# Reading a Helical Binder Against a DUF2493 Domain, Swap by Swap

## The two chains and the site

The target is a bacterial protein containing a DUF2493 domain, "DUF" being the label for a domain of unknown function. The binder is a 66-residue helical minibinder.

Target sequence: MTKVFIGGSRKIISLNPDIKARLDNIIEKGYAILIGDANGADKAVQKYLHENAYQNVQVFCMDQECRNNIGNWESTHITSPQSRKDFSYYSIKDAEMAKEAEYGFMLWEGKSNGTLNNMVNLLKANKKVLVYFLPQKAFFKLLTFSDLEKLLQECEKEAVQAFEEKLNLSQILKAEKQKQLQPGFHFV

Starting binder: MKYSREMRRIVARALRRFLRTRRSIYQVVRAMGYSKAERREIYRAFWDLAAERGLTFRQVQAMQPQ

The predicted pose of the binder on its target:
């Protein structure tokens, strides 16, 4: 069964026709959807899946109670000893979804660190990412970290600076490019 | 009853096809030639009728061939 990690920015509270058409394709293929419990994109997608009576959904939540589980779907609860419920706390469940999924579909306004972190985690695992980039109302398909760099060129400079501060993005890109040059991968 | 006799017949046909394959109910109903709006209502009826019989998503999936 193909599993898709769907996520996106907390600032995205409604879905446009382009996003709905992609979700309809996923529904028609019967893919298992892995999704978080946050407000914004997670909640908007959950509402749409519920409206379509889609049942093949797994909601990932930190601790014992989900923030949002609109369709009363099966849930996976991730525990952590961390007491502060900050970016790193909620990233734990997102990393689990990226590990379990075959690919990702991300809804991104070009500023969310959590959504970018999802892309990084999927690409580190050699998994493709389909990104709907709201500022251009366009899809970007990411197969490599070079594809991610091209997408980042479309972001505002201030957002890219924030990504560097929050995620140490330059160090990640340098390390991942170095891995791709390892001798076992380039003889034909 | 919540669903018309026609809808119940459609769901019964979809269920019979579903039970013969490993395909999802969504793939089965898509192949039956209904419009997108009609398919949404068929999916809803299918799951509502399963729930009336006390069947969960996983129990319905387990009815298909191995």
């Amino acid at each position: 069964m193909t599993k898709v990690f769907i996520g996106g920015s907390r600032k995205i509270i409604s879905l446009n026709p382009d996003i709905k058409a992609r979700l309809d394709n996923i529904i028609e293929k019967g893919y298992a959807i892995l999704i978080g419990d946050a407000n914004g994109a997670d909640k908007a997608v959950q509402k749409y899946l519920h409206e379509n009576a889609y049942q093949n959904v797994q909601v990932f939540c930190m601790d014992q109670e989900c923030r949002n589980n609109i369709g009363n779907w099966e849930s996976t609860h991730i525990t952590s000893p961390q007491s502060r419920k900050d970016f790193s706390y909620y990233s734990i469940k997102d990393a689990e979804m990226a590990k379990e999924a075959e690919y990702g579909f991300m809804l991104w306004e070009g500023k969310s660190n959590g959504t970018l972190n999802n892309m990084v985690n999927l690409l580190k695992a050699n998994k493709k990412v389909l990104v709907y980039f709201l500022p251009q109302k366009a899809f970007f398909k990411l197969l490599t970290f070079s594809d991610l760099e091209k997408l980042l060129q479309e972001c505002e400079k201030e957002a890219v600076q924030a990504f560097e501060e929050k995620l140490n993005l330059s160090q990640i890109l340098k390390a991942e490019k170095q891995k791709q040059l390892q001798p076992g991968f380039h003889f034909v | 009853m919540k669903y018309s006799r026609e809808m119940r017949r459609i769901v019964a046909r979809a269920l019979r096809r579903f039970l013969r394959t490993r395909r999802s109910i969504y793939q089965v109903v898509r192949a039956m030639g209904y419009s997108k709006a009609e398919r949404r209502e068929i999916y809803r009826a299918f799951w509502d009728l399963a729930a009336e019989r006390g069947l969960t998503f996983r129990q319905v999936q387990a009815m298909q061939p191995q």

The structures described here are computed models, and each verdict of better or worse also comes from predictions about the interface, not from a measured affinity.

The binder sits on two neighboring stretches of the target. One is the end of a helix, with D24, I27, E28 and K29, running into G30. The other begins on a second helix, with Y48, E51 and N52, and continues into the loop A53, Y54, Q55 and N56. Target residue E74 lies at one edge and M1 is also nearby. Several of these residues are acidic, so charge matters when reading the site.

Three binder helices face this surface. In helix 2, Y26 packs on target I27 and Y54, while Q27 and R30 sit by K29 and E28. Helix 3 brings K36, R39, R40, Y43, R44 and W47 across both stretches. Helix 4 adds F57, against Q55 and N56, and R58, which pairs with E74.

Each step below swaps residues in the incumbent, the best design so far. A swap is carried forward only if the new design is predicted to be better.

## Helix 3 and the charged edge

The opening step combines R40→I and W47→Y, both in helix 3 of the binder. The pair is computed to be roughly neutral, so the incumbent stays as it is. R40 makes a salt bridge with target D24, hydrogen-bonds to Y48 and N52, and packs on N52; I40 keeps only the packing. Y47 still packs on Q55, as W47 does. Binder K36 gains a hydrogen bond to Y48, which may offset part of what R40 gives up, although Y26 and Q27 each lose a hydrogen bond to the target's backbone.

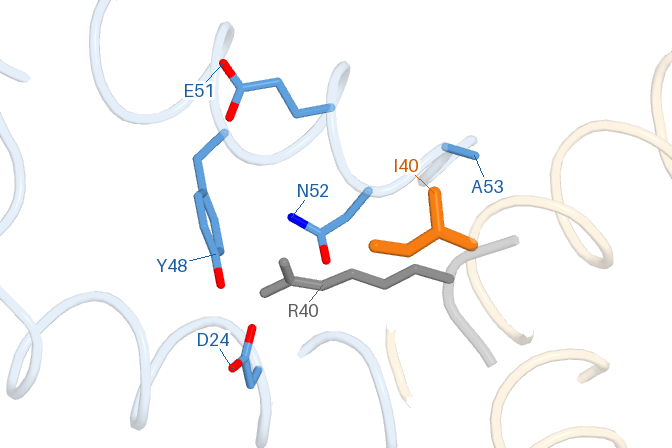
Close-up of R40→I near target residues D24, Y48, E51, N52 and A53, with the old side chain in gray, the new one in orange and the target's residues in blue. Each close-up shows one of several predicted models, with close polar atoms joined by dashes; only those that persist from model to model count as bonds in the text.

Next come R39→V in helix 3 and R58→Q in helix 4. Together they are predicted to destabilize the complex by a large margin, and the incumbent is kept. In the incumbent, R39 forms a salt bridge with target E28, and R58 both packs on E74 and pairs with its charge. Neither valine nor glutamine carries a charge, so losing two attractions to acidic residues is a likely cause. The variant's own placement is uncertain, so its new contacts can't be read, and the two swaps can't be separated.

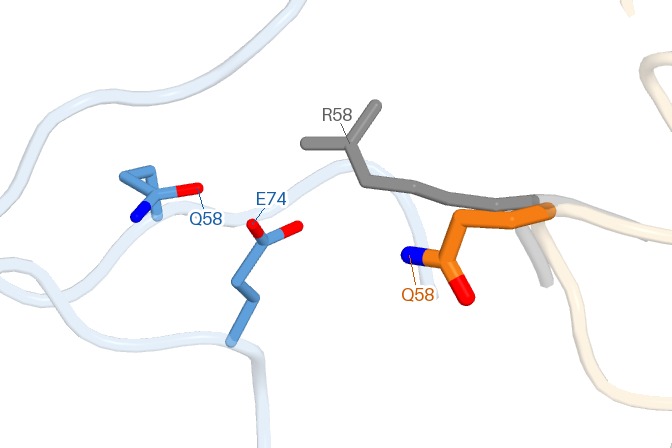
Close-up of R58→Q, laid onto the earlier design's pose, with target residues Q58 and E74.

## Helix 2 against the helix end and the loop

This step changes two adjacent binder residues in helix 2, Y26→R and Q27→A. The calculation disfavors the pair, a plain loss, and neither swap is kept. Y26 packs on target I27 and Y54 and hydrogen-bonds to the backbone of A53 and Q55. Q27 packs on K29 and hydrogen-bonds to its backbone. Arginine has no aromatic ring to lay against I27 and Y54, which probably hurts, but alanine also removes the polar group at 27. The model doesn't settle on a reliable arrangement for the new side chains.

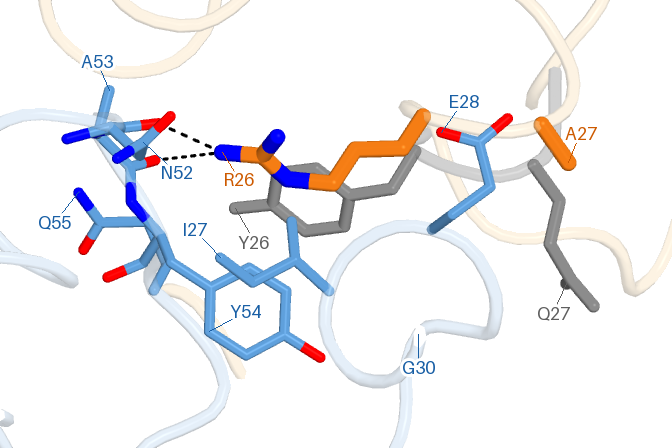
Close-up of Y26→R and Q27→A near target residues I27, E28, G30, N52, A53, Y54 and Q55.

R30→K in helix 2 is now paired with F57→I in helix 4. The result is expected to be a weaker binder, by a plain margin, so the incumbent stands. K30 still packs on target E28 and forms a salt bridge with it, so that contact survives. F57 packs on both Q55 and N56, whereas I57 reaches only Q55. The smaller, non-aromatic side chain may cover too little of the loop, though the pairing prevents a firm assignment.

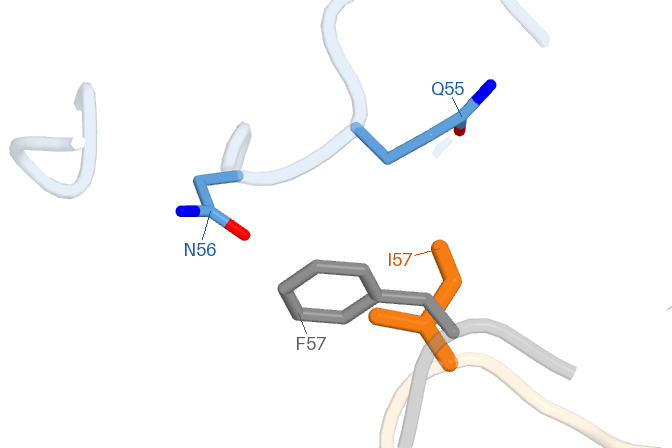
Close-up of F57→I beside target residues Q55 and N56.

Y26→L in helix 2 and Y43→R in helix 3 are tried together. This is a large predicted loss, and both tyrosines stay in the incumbent. Y26 supplies packing on I27 and Y54 and hydrogen bonds to the loop backbone; Y43 hydrogen-bonds to target E28. Leucine is greasy but can't form those side-chain hydrogen bonds, a plausible part of the cost. Arginine at 43 has a charge that could suit E28, yet no dependable pose shows whether it does.

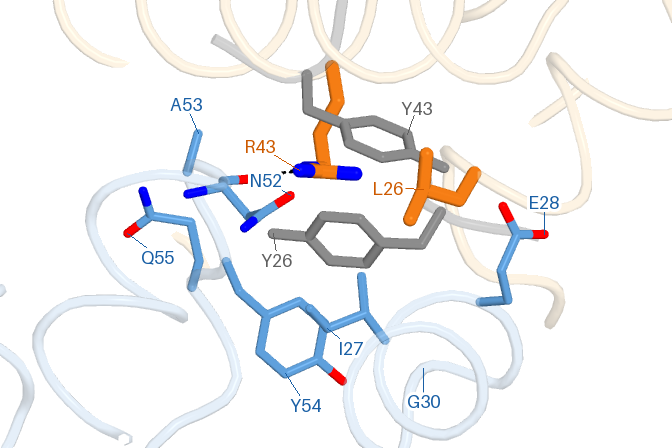
Close-up of Y26→L and Y43→R near target residues I27, E28, G30, N52, A53, Y54 and Q55.

## Helix 4, then back across the interface

Two neighbors in helix 4 change here, F57→M and R58→E. The calculation finds the double swap strongly unfavorable, and it is dropped. F57 packs on target Q55 and N56, while R58 packs on E74 and makes a salt bridge with it. Glutamate at 58 would put a negative charge near another negative charge, so repulsion is a reasonable inference. M57 also gives up the aromatic ring, and with no trustworthy placement for either residue, the share of each is unknown.

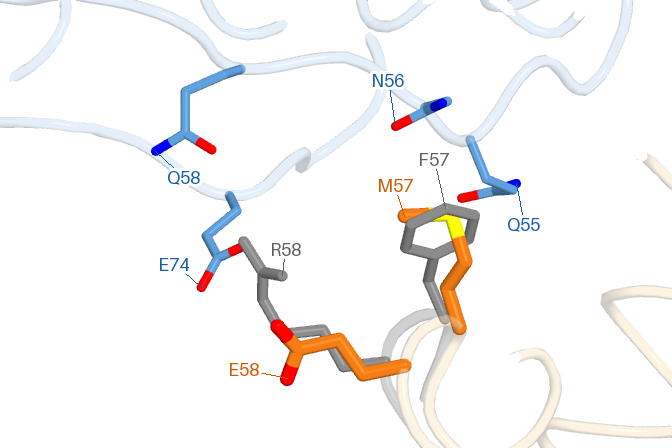
Close-up of F57→M and R58→E near target residues Q55, N56, Q58 and E74.

The next pair is Y26→K in helix 2 with W47→F in helix 3. It is predicted to destabilize the complex badly, leaving the incumbent unchanged. Y26 holds I27, Y54 and the backbone of A53 and Q55, and W47 packs on Q55. Lysine offers a flexible charged chain in place of an aromatic one, probably a poor match for the packing at I27 and Y54. F47 remains aromatic, but the modelled position of the variant is too uncertain to show what it touches.

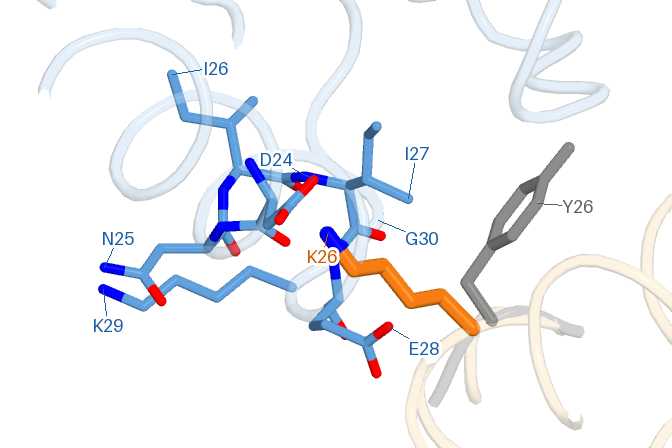
Close-up of Y26→K, laid onto the earlier design's pose, with target residues D24 through G30.

Here S35→D, in the loop before helix 3, accompanies R39→V in that helix. The two are disfavored by the calculation, a plain loss, and the incumbent is retained. S35 has no steady contact with the target, while R39 makes the salt bridge with E28. Valine can't replace that charge, so the lost attraction is the simplest explanation. An effect of D35 can't be excluded, since the variant's contacts aren't reliably modelled.

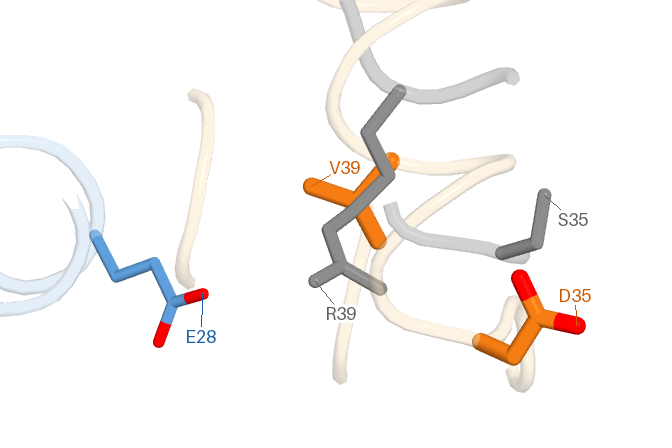
Close-up of R39→V and S35→D with target residue E28.

## The K29 patch and the M1 edge

Q27→E in helix 2 and Q61→E in helix 4 are made together. They bring a plain predicted gain, and the design carrying both becomes the incumbent. E27 still packs on target K29 but loses Q27's hydrogen bond to the K29 backbone. Q61 has no steady contact, and E61 only grazes M1. A negative charge near positive K29 may help, though no salt bridge appears. The contacts alone don't explain the improvement, nor do they divide it between the swaps.

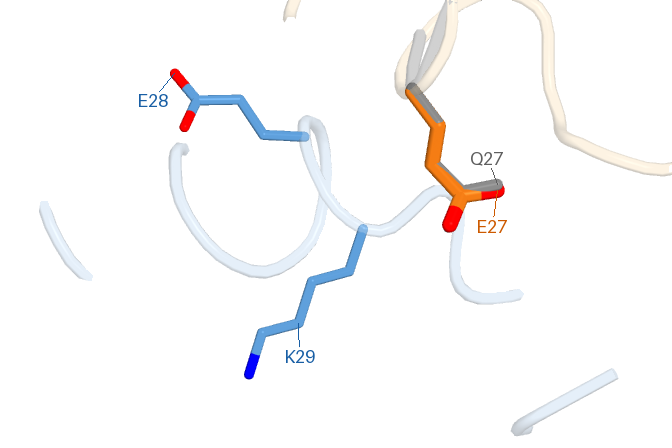
Close-up of Q27→E beside target residues E28 and K29.

From this new incumbent, R44→Q in helix 3 is joined to E61→W in helix 4. The combination is computed to be highly unfavorable, so R44 and E61 remain. R44 hydrogen-bonds to the backbone of target E51; Q44 loses that bond and packs on A53 instead. W61 packs properly on M1, a fuller contact than E61 makes. More contact at M1 evidently doesn't rescue the design, and losing arginine's longer, charged side chain near E51 may be part of the reason.

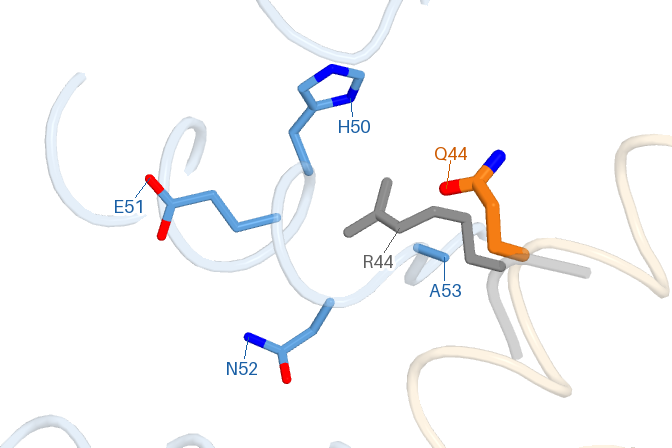
Close-up of R44→Q near target residues H50, E51, N52 and A53.

R39→H in helix 3 and F57→S in helix 4 follow. The pair is expected to be a much weaker binder, and neither swap enters the incumbent. R39 pairs with target E28, and F57 packs on Q55 and N56. Serine is small and polar, so it probably can't fill the space of a phenylalanine ring. Histidine is also a less dependable positive charge than arginine. Their separate costs stay unresolved, and the model gives no firm view of the replacements.

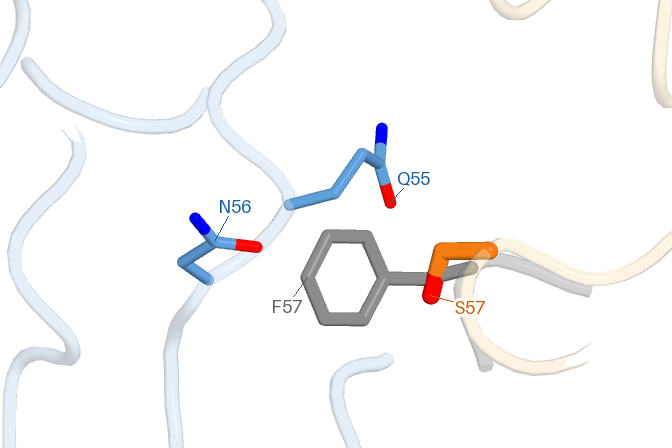
Close-up of F57→S beside target residues Q55 and N56.

## Positions 27 and 30, beside K29 and E28

E27→P and R30→K both fall in helix 2. The calculation favors them, a plain gain, and the double swap becomes the new incumbent. P27 packs on target K29 just as E27 does, and K30 keeps both the packing on E28 and the salt bridge. With these contacts preserved, the interface list doesn't explain the gain. Position 27 lies in the first turn of helix 2, where proline is often well tolerated, so a steadier helix start is possible. A negative charge at 27 is evidently not required.

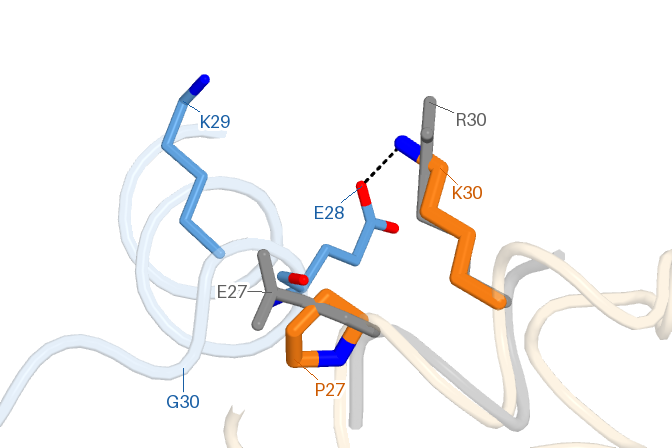
Close-up of E27→P and R30→K near target residues E28, K29 and G30.

With P27 and K30 in place, the next swaps are K30→D in helix 2 and E61→R in helix 4. Their combined effect is a large predicted loss, and the incumbent holds. K30 packs on E28 and pairs with its charge, while E61 has only a slight contact with M1. Aspartate reverses the charge at 30, so likely repulsion from E28 fits the result. R61 might contribute too, but its position in the model is not dependable.

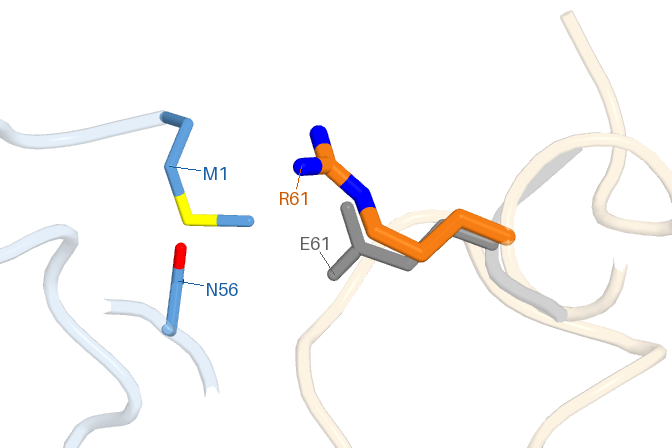
Close-up of E61→R, laid onto the earlier design's pose, with target residues M1 and N56.

## The aromatic pair and the polar face of helix 3

W47→F in helix 3 and F57→L in helix 4 alter two aromatic positions at once. The variant is predicted to bind less well, by a plain margin, and is not carried forward. F47 still packs on target Q55. L57, however, makes only slight contact with Q55 and N56, where F57 packs on both, and binder R58 loses its packing on E74. The weakened helix 4 contact is the likelier source, perhaps because leucine lacks the flat ring, but W47→F remains a possible contributor.

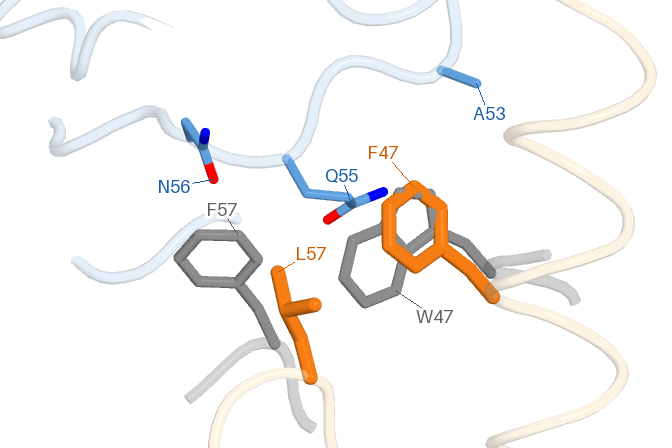
Close-up of W47→F and F57→L near target residues A53, Q55 and N56.

K36→F in helix 3 is combined with F57→P in helix 4. This is strongly disfavored by the calculation, so K36 and F57 stay. K36 packs on target D24 and forms a salt bridge with it; F36 packs on D24 and E28 but has no charge to offer either. P57 keeps Q55 and loses N56, and R58 no longer packs on E74. New contacts from binder S24 and Y26 to N56 don't compensate. Putting a greasy ring against two acids is plausibly costly, though F57→P may matter as much.

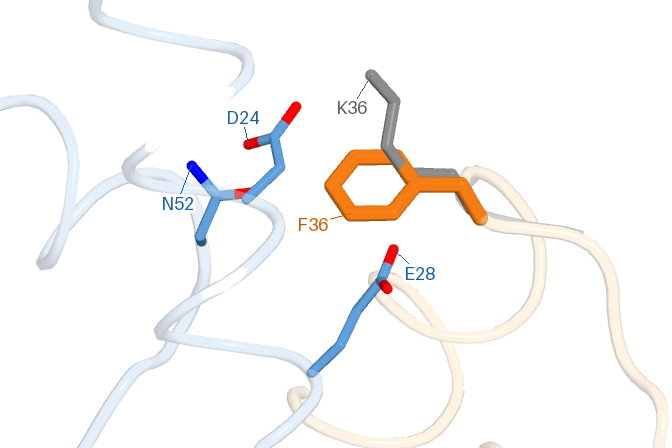
Close-up of K36→F near target residues D24, E28 and N52.

Y26→L in helix 2 now appears with R40→Q in helix 3. Together they are predicted to weaken binding severely, and the incumbent is unchanged. Here Y26 packs on target I27, G30 and Y54 and hydrogen-bonds to the backbone of A53 and Q55. R40 packs on N52 and hydrogen-bonds to it. Leucine again lacks the tyrosine's polar group, a likely cost, while glutamine's effect is unclear because no confident arrangement emerges.

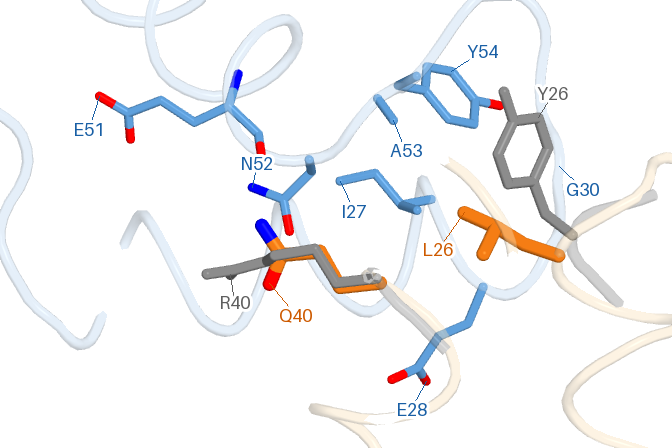
Close-up of Y26→L and R40→Q, laid onto the earlier design's pose, with target residues I27, E28, G30, E51, N52, A53 and Y54.

R40→H in helix 3 is tested alongside F57→S in helix 4. The calculation predicts a large loss, and both original residues are kept. H40 retains the packing on target N52 and the hydrogen bond to it. S57 only brushes Q55 and loses N56, while binder R44 gains packing on A53. The contacts therefore point toward the small serine as the weaker replacement, without ruling out a cost from changing the charge at 40.

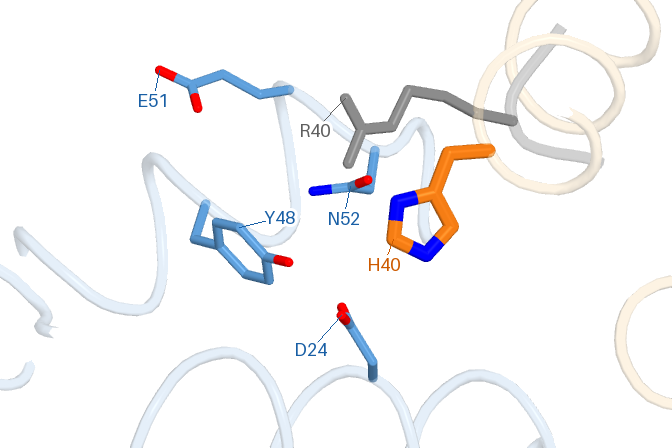
Close-up of R40→H near target residues D24, Y48, E51 and N52.

## The final design

The best design overall is the incumbent carrying Q27→P, R30→K and Q61→E relative to the start. It is predicted to be far better than the starting binder, with a confidently modelled interface.

Final binder: MKYSREMRRIVARALRRFLRTRRSIYPVVKAMGYSKAERREIYRAFWDLAAERGLTFRQVEAMQPQ

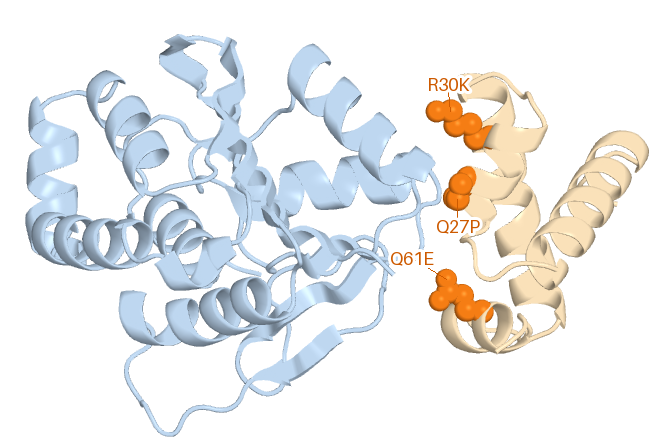
The whole final complex, with the target in pale blue, the binder in pale orange and the side chains that differ from the start as orange spheres.

## What this target wants from a binder

The predictions favor a tyrosine at binder position 26, where it can pack on target I27 and Y54 and hydrogen-bond to the loop backbone. Arginine, leucine and lysine all appear in losing designs there, though always with a second swap. They also favor phenylalanine at 57, against Q55 and N56. Isoleucine, methionine, serine, leucine and proline each accompany a loss, again never alone.

Around these aromatics, the acidic target residues call for positive charge: K36 near D24, R39 and K30 near E28, and R58 near E74. Neutral or negative replacements at these places are best avoided, although paired swaps leave their individual costs uncertain. R44 looks worth keeping for its bond to the E51 backbone, on the evidence of one mixed step.

Some positions look more forgiving. Position 47 keeps its packing on Q55 as tryptophan, tyrosine or phenylalanine, but only the tyrosine version avoids a predicted loss. Position 40 is ambiguous: isoleucine comes out about even in one pairing, while glutamine and histidine sit in much worse ones. Position 27 accepts glutamate and then proline beside K29, so packing there seems to matter more than a particular charge. At 61, glutamate belongs to the best design, but its light touch on M1 doesn't explain why.